# Mutating a nanobody against a DUF2442 protein

The target is a DUF2442 domain-containing protein from Acidobacteriota.

Target sequence: MIKIIEARALSPYRLYVKFSDGEEGEIDLSALAGQGVFAAWNDPEFFKRVHISSTGRSLEWGNLIDLCADSLYMSLTGQSPQELFPKLAHEGMRA

Starting nanobody, numbered sequentially rather than by an antibody scheme: QVQLVESGGGSVQAGGSLRLSCAASGNTLIILVVGWFRQAPGKEREGVAALITKGGTTYYADSVKGRFTVSLDNAKNTVYLQMNSLKPEDTALYYCAAQGLGSSSSFLGESGFNYWGQGTQVTVSA

Predicted complex (target, then binder):
């Protein structure tokens, strides 16, 4: 499984992230901003307090918001970090 | 946040073709994956095809490879499922589903898809 190994806020609502496979870059989260629980990011100090979960499998803001590493990875790279349909045979995705 | 509406279902004879559409509206920029699922009477719902919106990578169930093609029209926010060489066993209720940025948990099967359409019926007669 891929993990997040580095993350920091660049500005509301952009992040730098680095993954355990070496993929790294900036992710723009502005499409989420202001909606539901993501309205909490309207406070820029709250957005800055992003941290990596103890397992490396999510980014967290307090106990209110988390974002899955797999979703962030697909947003950055356009590649799936694991099988989308584990009950079906997929070319090129078998481990 | 994201709404999905399927269309294009209907009845065809075996060997025929149909094109299903999945129109997305709302906050479509968060959509990472669009998938097609189907459920035949008395069977579990199964994944048929998927498309990752960034880069356009596609995935297919073995039962439909070479016959079905998933594609994206970004200008219309619409994903298509072109179904060719249809067989009676393709008869099912077909669902469009999406996985969005802001979803929790790992992406495993149906459980990773948090937006669903209401389904469109496809009936293939012998």
């Amino acid at each position: 499984m891929i993990k997040i190994i580095e993350a920091r806020a660049l500005s509301p609502y952009r992040l730098y992230v680095k993954f355990s496979d070496g993929e790294e870059g900036e992710i723009d989260l502005s499409a989420l901003a202001g909606q539901g629980v993501f309205a909490a990011w309207n406070d820029p100090e709250f957005f800055k307090r992003v941290h990596i979960s103890s397992t490396g499998r999510s980014l967290e803001w307090g106990n209110l918001i988390d974002l899955c590493a797999d979703s962030l990875y697909m947003s950055l790279t356009g590649q799936s970090p694991q099988e989308l349909f584990p009950k079906l045979a997929h070319e090129g995705m078998r481990a | 946040q994201v709404q999905l509406v399927e269309s294009g279902g209907g009845s065809v004879q075996a060997g025929g073709s149909l094109r299903l559409s999945c129109a997305a509206s709302g906050n479509t920029l968060i959509i990472l994956v669009v998938g097609w699922f189907r459920q035949a009477p008395g069977k579990e719902r199964e994944g048929v095809a998927a498309l990752i919106t960034k880069g356009g990578t596609t995935y297919y169930a073995d039962s439909v490879k070479g016959r079905f093609t998933v594609s994206l029209d970004n200008a219309k926010n619409t994903v298509y499922l072109q179904m060719n060489s249809l067989k009676p066993e393709d008869t099912a209720l077909y669902y469009c589903a999406a996985q969005g940025l802001g979803s929790s948990s790992s992406f495993l099967g149906e459980s990773g898809f948090n937006y669903w359409g209401q389904g469109t019926q496809v009936t293939v007669s012998a």

All structures and binding outcomes here are computer predictions, not measurements.

## Leu101Gly + Gly102Tyr

Leu101Gly + Gly102Tyr is expected to reduce affinity sharply. In the starting nanobody, Leu101 of the CDR3 loop rests against the target's Leu29, Leu32 and Ser71, while Gly102 skims Leu32, Phe38 and Leu67. The variant has no reliable pose. Removing a hydrophobic side chain and adding a bulky ring next door could each be responsible.

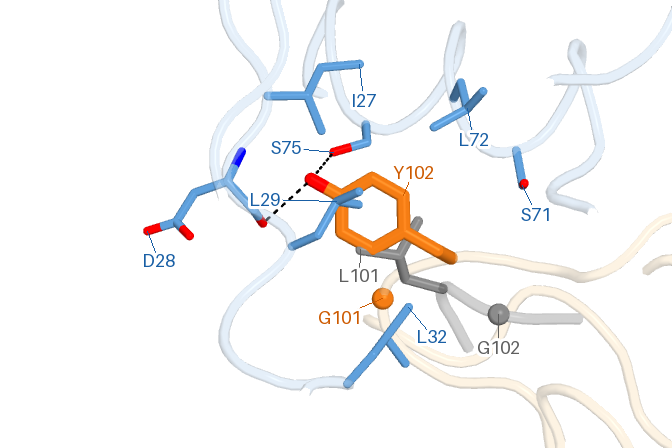
Leu101Gly + Gly102Tyr near target Leu29, Leu32 and Ser71, with old side chains gray, new ones orange and target residues blue. These views use one predicted model apiece and draw its polar contacts as dashes; the description keeps to bonds found in a majority of the models.

## Leu32Met + Gln99Arg + Ser103Arg + Phe107Arg

With Leu32Met + Gln99Arg + Ser103Arg + Phe107Arg, predicted affinity falls. The binder's Leu32, in CDR1, normally lies on target Ser71 and Ser75, and its Phe107 covers Asp70, Ser71, Met74 and Leu84. Gln99 and Ser103 make only glancing contact. Three new arginines add considerable charge to CDR3, but without a trustworthy pose no single mutation can be blamed.

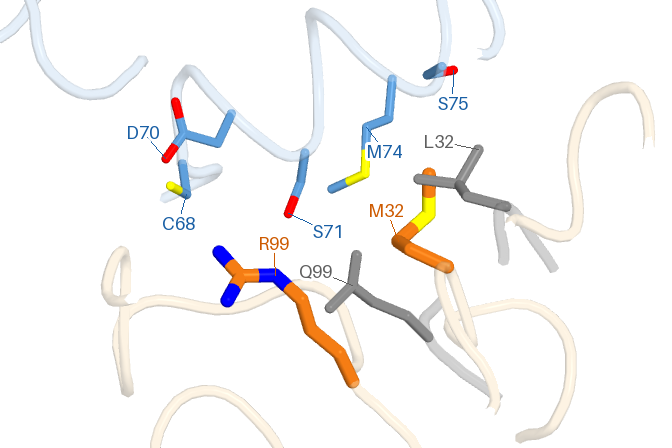
Leu32Met and Gln99Arg beside target Asp70, Ser71, Met74 and Ser75.

## Ile30Val

Ile30Val leaves predicted affinity about where it was. Valine keeps this CDR1 position against target Ala31 and Leu32, so isoleucine's extra carbon appears dispensable. A backbone hydrogen bond between binder Gly109 and target Leu84 disappears at no evident cost. The starting design remains the current lead.

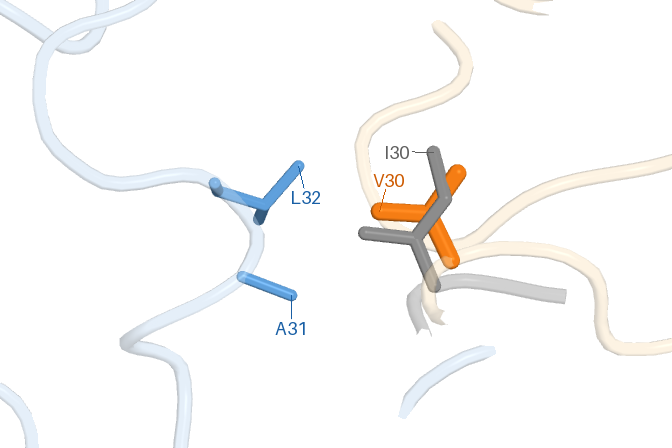
Ile30Val beside target Ala31 and Leu32.

## Leu29Ile + Tyr59Glu

Leu29Ile + Tyr59Glu is expected to make little difference. The binder's Ile29 sits more snugly on target Ala31. In CDR2, Glu59 trades tyrosine's contact with target His90 for contacts with Leu84 and Phe85, including a hydrogen bond to the Leu84 backbone. Binder Lys54 loses its packing on target Leu76. Gains and losses may cancel, and the pair is not kept.

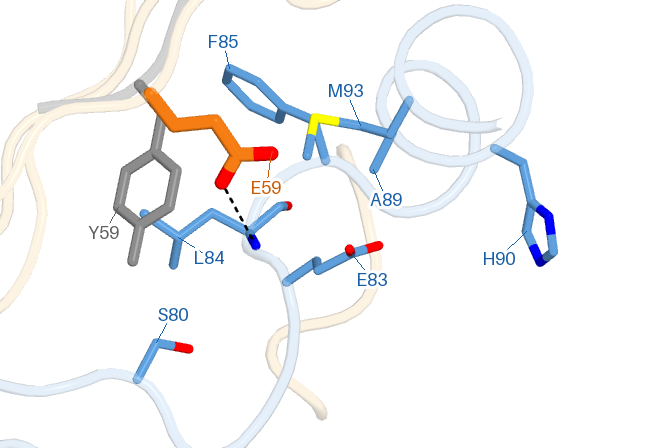
Tyr59Glu near target Leu84, Phe85 and His90.

## Asn27Gly + Phe107Asn

Asn27Gly + Phe107Asn is expected to hurt binding. Asn27, in CDR1, hydrogen-bonds to target Gln35 and the Ala31 backbone, and glycine has no side chain to do that job. Asn107 meanwhile replaces an aromatic ring with a small polar group. The variant cannot be placed with confidence, and either loss might matter.

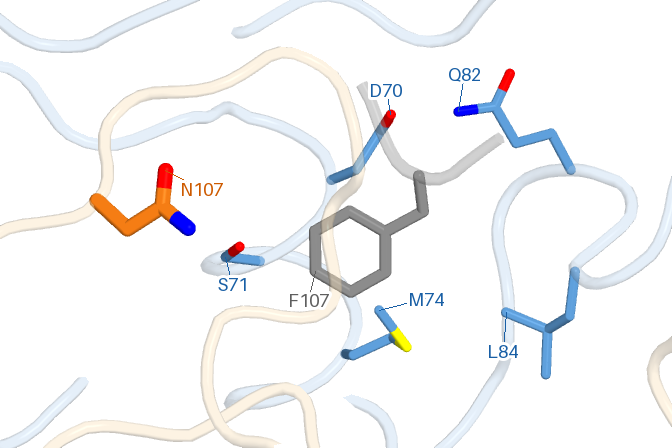
Phe107Asn laid onto the earlier pose, near target Asp70, Ser71, Met74 and Leu84.

## Phe107Ser

Predicted affinity holds steady with Phe107Ser. Serine gives up the ring's broad contact and only brushes target Asp70 and Gln82. The phenylalanine therefore seems less important than it looks, which casts suspicion on Asn27Gly in the previous variant. The current lead is unchanged.

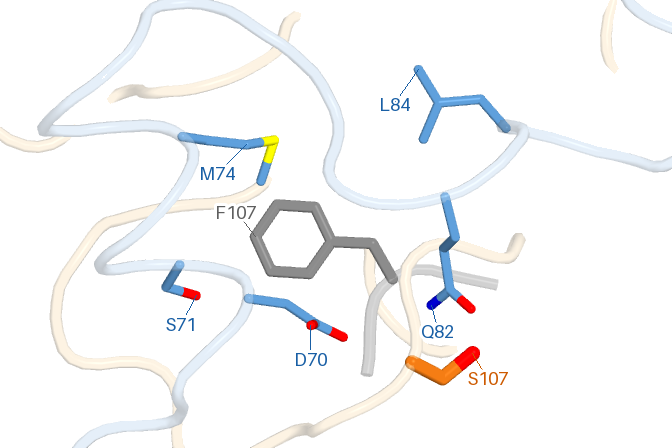
Phe107Ser near target Asp70, Met74, Gln82 and Leu84.

## Tyr59Asp

Tyr59Asp is expected to enhance affinity. Aspartate leaves target His90, settles against Leu84 and Phe85, and hydrogen-bonds to the Phe85 backbone. The pose shifts, bringing binder Ile52 onto target Leu84 while dropping the Gly109 backbone bond. A short carboxylate may suit this spot better than the longer glutamate, although that was only tried with a second mutation. This variant becomes the current lead.

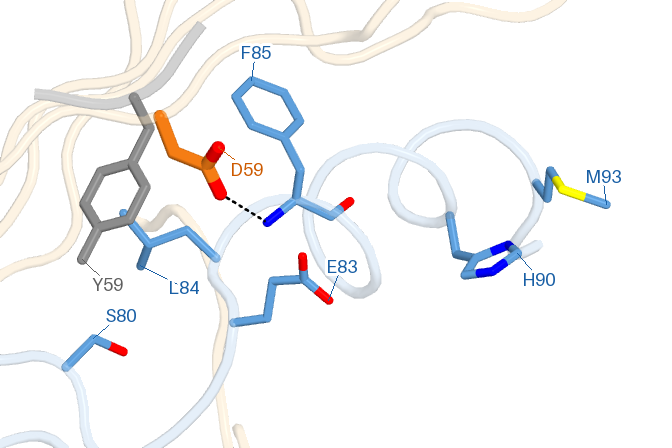
Tyr59Asp near target Leu84, Phe85 and His90.

## Leu101Asn

Leu101Asn sends predicted affinity steeply down, and no dependable pose emerges. Asparagine is close to leucine in size, but it offers a polar amide to the greasy patch around target Leu29 and Leu32. This single mutation suggests that hydrophobic character matters at binder position 101.

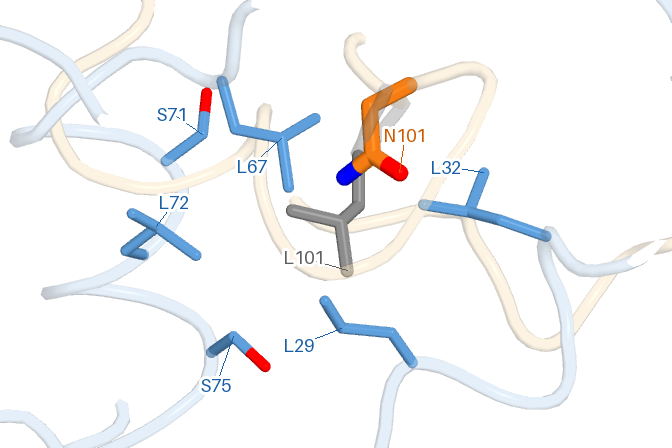
Leu101Asn laid onto the earlier pose, near target Leu29, Leu32 and Ser71.

## Ala50Trp

Ala50Trp lowers predicted affinity. The small CDR2 alanine sits just within reach of target Leu84, Phe85 and Leu88, yet tryptophan only grazes Phe85. The pose moves, and binder Ile52 and Asp59 both come off target Leu84. The large ring probably displaces its neighbors, and a new hydrogen bond from binder Ser106 to target Asp70 does not compensate.

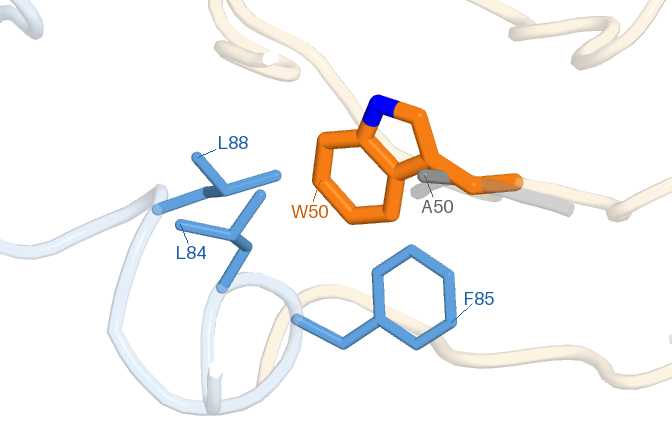
Ala50Trp beside target Leu84, Phe85 and Leu88.

## Gln99Arg

Predicted affinity rises with Gln99Arg. Glutamine at this CDR3 position hardly reaches target Met74, whereas the longer arginine hydrogen-bonds to Ser71. In the adjusted pose, binder Phe37 meets target Phe85, and binder Leu108 meets Pro81 and Gln82. Arg99 joins Asp59 in the current lead. It also appeared in the earlier four-mutation variant, a reminder that a combination can hide a useful change.

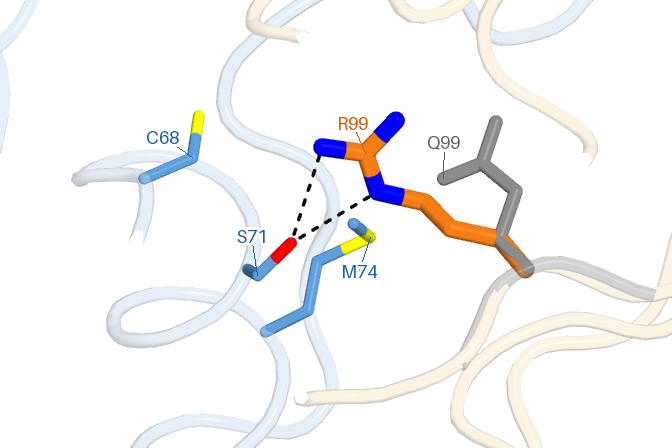
Gln99Arg near target Cys68, Ser71 and Met74.

## Gly109His

Gly109His is expected to reduce affinity. Light contact with target Leu84 becomes equally light contact with Phe85, while neighboring binder Leu108 loses Pro81 and Gln82. Glycine may allow a CDR3 backbone shape that histidine disfavors.

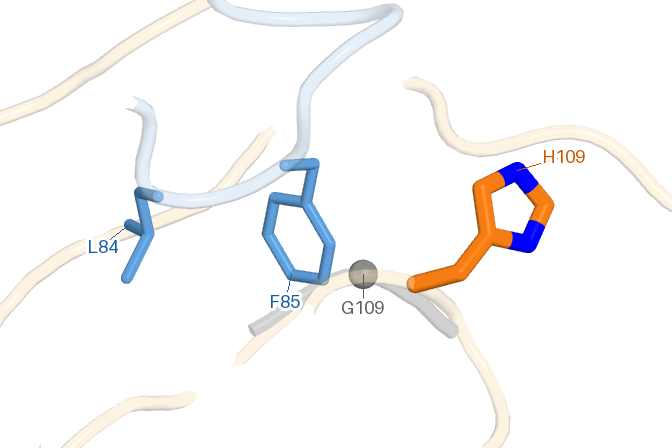
Gly109His beside target Leu84 and Phe85.

## Gly102Val

With Gly102Val, predicted affinity drops. Valine does nestle against target Leu32 and Phe38, which glycine only skims, but binder Leu101 loses target Leu29. A side chain that branches so near the backbone may constrain the loop, though the contacts alone do not settle the cause.

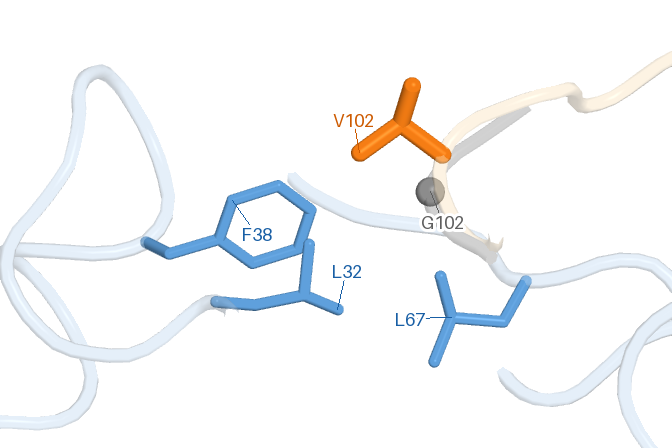
Gly102Val beside target Leu32, Phe38 and Leu67.

## Arg99Met + Leu108Phe

Arg99Met + Leu108Phe is expected to hurt. Methionine lies on target Met74 but cannot supply arginine's hydrogen bond to Ser71. Phe108 abandons target Pro81 and Gln82 for faint contact with Arg57 and Asp70, and binder Thr57 loses its bond to the target's Gly78 backbone. Either mutation could account for the decline.

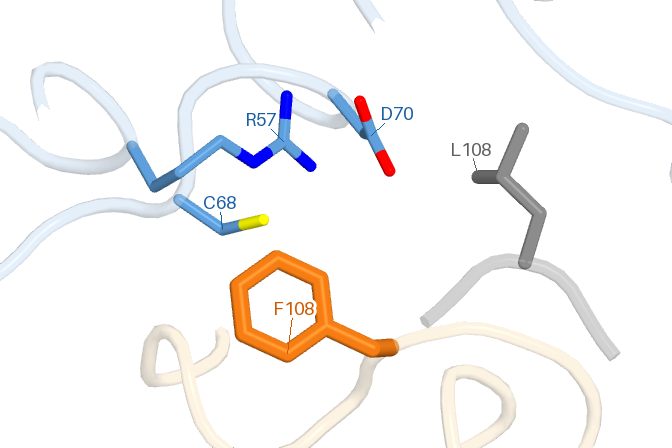
Leu108Phe near target Arg57, Cys68 and Asp70, with the old binder laid onto the new pose.

## Leu32Tyr + Asp59Met + Gly100Asn + Leu101Val

Leu32Tyr + Asp59Met + Gly100Asn + Leu101Val brings a large fall in predicted affinity. It enlarges the binder residue resting on target Ser71 and Ser75, removes the acid beside Leu84 and Phe85, adds a side chain near Ser71 and shortens the one facing Leu29 and Leu32. No convincing pose remains, and the effects cannot be separated.

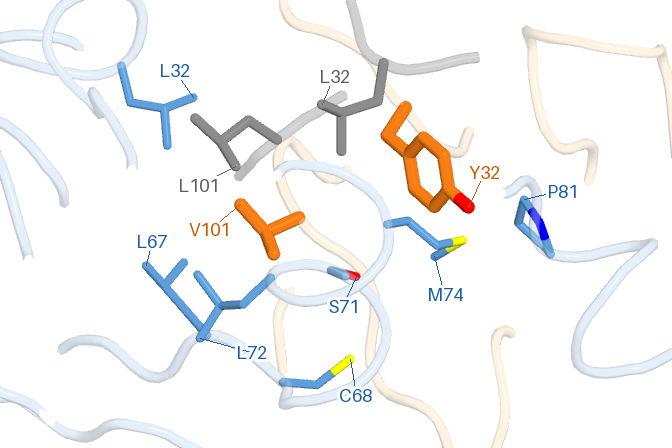
Leu101Val and Leu32Tyr near target Leu32, Ser71, Leu72 and Met74.

## Ile52Leu + Phe107Asp

Ile52Leu + Phe107Asp is expected to help. In CDR2, leucine keeps target Gln79, Ser80 and Leu84 and exchanges Gly78 for Met74, plausibly a better hydrophobic partner. Phe107, which in the current lead leans on target Arg94, becomes an aspartate with no lasting contact. The gain cannot be assigned to either mutation alone, and both are carried forward.

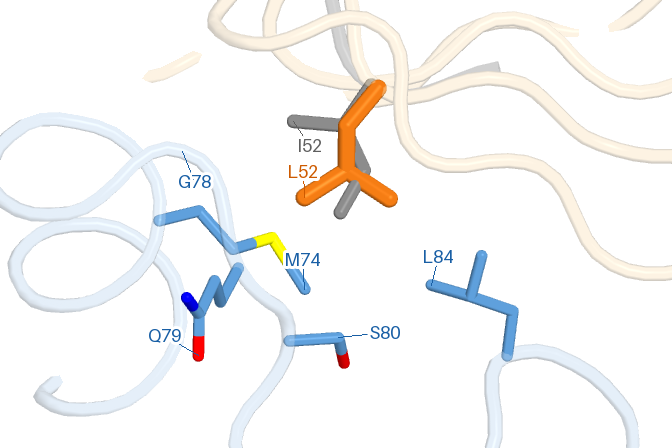
Ile52Leu among target Met74, Gly78, Gln79, Ser80 and Leu84.

## Arg99Ile

Arg99Ile reduces predicted affinity. In the current lead, arginine both bonds to target Ser71 and lies along Met74, while isoleucine scarcely reaches either. The pose shifts, and binder Ala50 and Leu101 lose target Leu84 and Leu29, respectively. Position 99 seems to need both length and a polar tip.

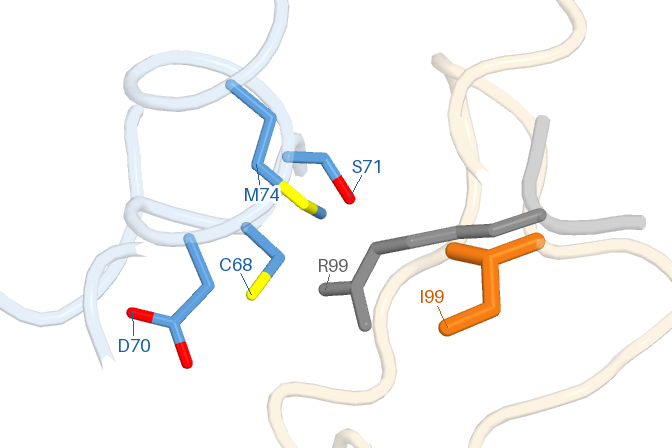
Arg99Ile near target Ser71 and Met74.

## Leu32Ile + Asp59Thr + Arg99Leu + Leu101Phe

Predicted affinity falls sharply with Leu32Ile + Asp59Thr + Arg99Leu + Leu101Phe. The binder's Ile32 loses target Ser75, Thr59 touches Leu84 and Phe85, and Leu99 keeps Met74 without the Ser71 hydrogen bond. Phe101 actually spreads further than leucine, adding target Leu72 and Ser75. Losing Arg99 may contribute, but the contacts do not explain so large a drop.

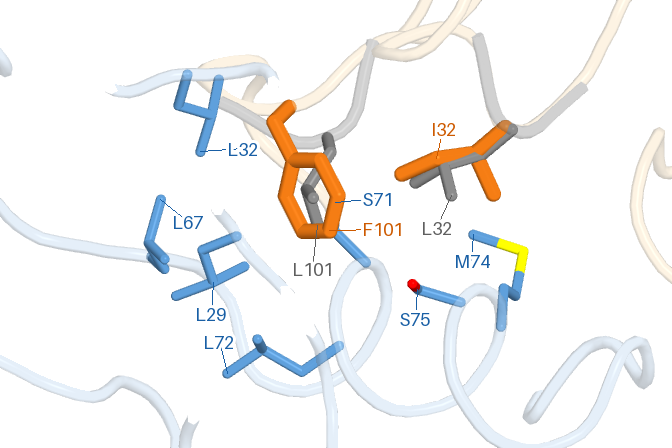
Leu101Phe and Leu32Ile near target Leu29, Leu32, Ser71, Leu72 and Ser75.

## Leu101Ala

Leu101Ala is expected to weaken binding. Alanine retains target Leu32 but falls short of Leu29 and Ser71, and a new contact between binder Ser104 and target Asp66 does not make up for it. A methyl group probably buries too little of this hydrophobic patch.

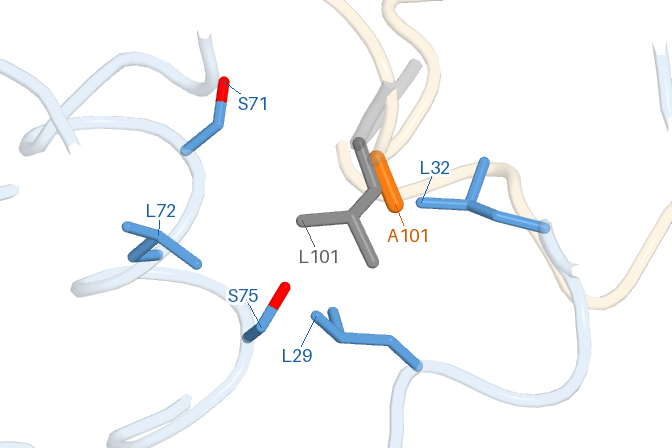
Leu101Ala near target Leu29, Leu32 and Ser71.

## Gly55Arg + Leu101Ile + Gly102Glu + Ser103Phe

Gly55Arg + Leu101Ile + Gly102Glu + Ser103Phe raises predicted affinity. Arg55 gives a previously idle CDR2 position a hydrogen bond to the target's Thr77 backbone and contact with Gly78. Nearby, binder Thr57 regains its bond to the Gly78 backbone, while Lys54 trades a bond to the Leu76 backbone for packing on Ser75 and Leu76.

In CDR3, Ile101 stays hydrophobic but holds only target Leu32. Glu102 lies against Leu32 and Phe38, presumably through its carbon stem, and Phe103 just grazes Asp66 and Cys68. Valine made similar contacts at 102 and fared worse, so those contacts alone are an unlikely explanation. No mutation is isolated here, and all four enter the current lead.

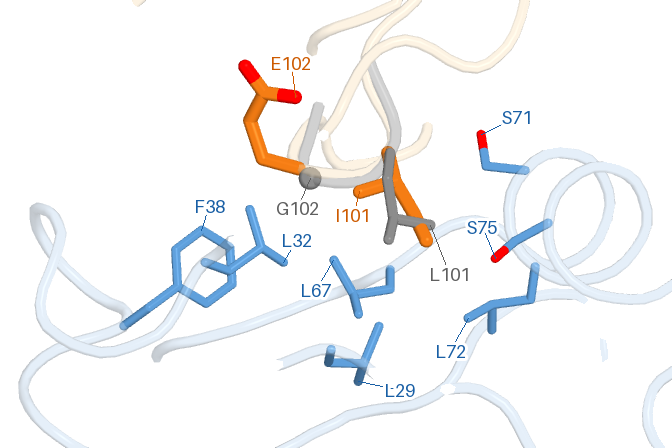
Leu101Ile and Gly102Glu near target Leu29, Leu32 and Phe38.

## The final design and what the target wants

That last variant is the best overall, with a confidently modelled interface and much higher predicted affinity than the start. It carries Ile52Leu + Gly55Arg + Tyr59Asp + Gln99Arg + Leu101Ile + Gly102Glu + Ser103Phe + Phe107Asp.

Final sequence: QVQLVESGGGSVQAGGSLRLSCAASGNTLIILVVGWFRQAPGKEREGVAALLTKRGTTDYADSVKGRFTVSLDNAKNTVYLQMNSLKPEDTALYYCAARGIEFSSSDLGESGFNYWGQGTQVTVSA

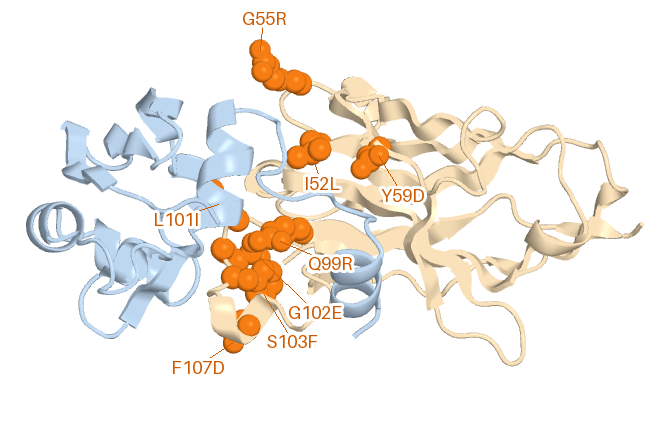
The final complex, with the target pale blue, the binder pale orange and mutated side chains as orange spheres.

The predictions favor a medium-sized aliphatic side chain, leucine or isoleucine, at binder position 101, facing the patch around target Leu32. Binder Ile30 shares that patch and tolerates valine, while Asn27 supplies hydrogen bonds to target Ala31 and Gln35.

Along the target helix bearing Ser71, Met74 and Ser75, they favor arginine at binder position 99, which combines packing with a hydrogen bond, supported by the binder's hydrophobic Leu32, Val33 and Leu52. The target backbone from Ser75 to Gly78 takes hydrogen bonds from binder Lys54, Arg55 and Thr57. Aspartate is preferred to tyrosine at binder position 59, although it makes no steady contact in the final model, and position 107 needs no ring.

The changes to avoid are a tiny or polar residue at binder position 101, a purely hydrophobic one at 99, valine at 102, and added bulk at 50 or 109, where small residues appear to let their neighbors reach the target.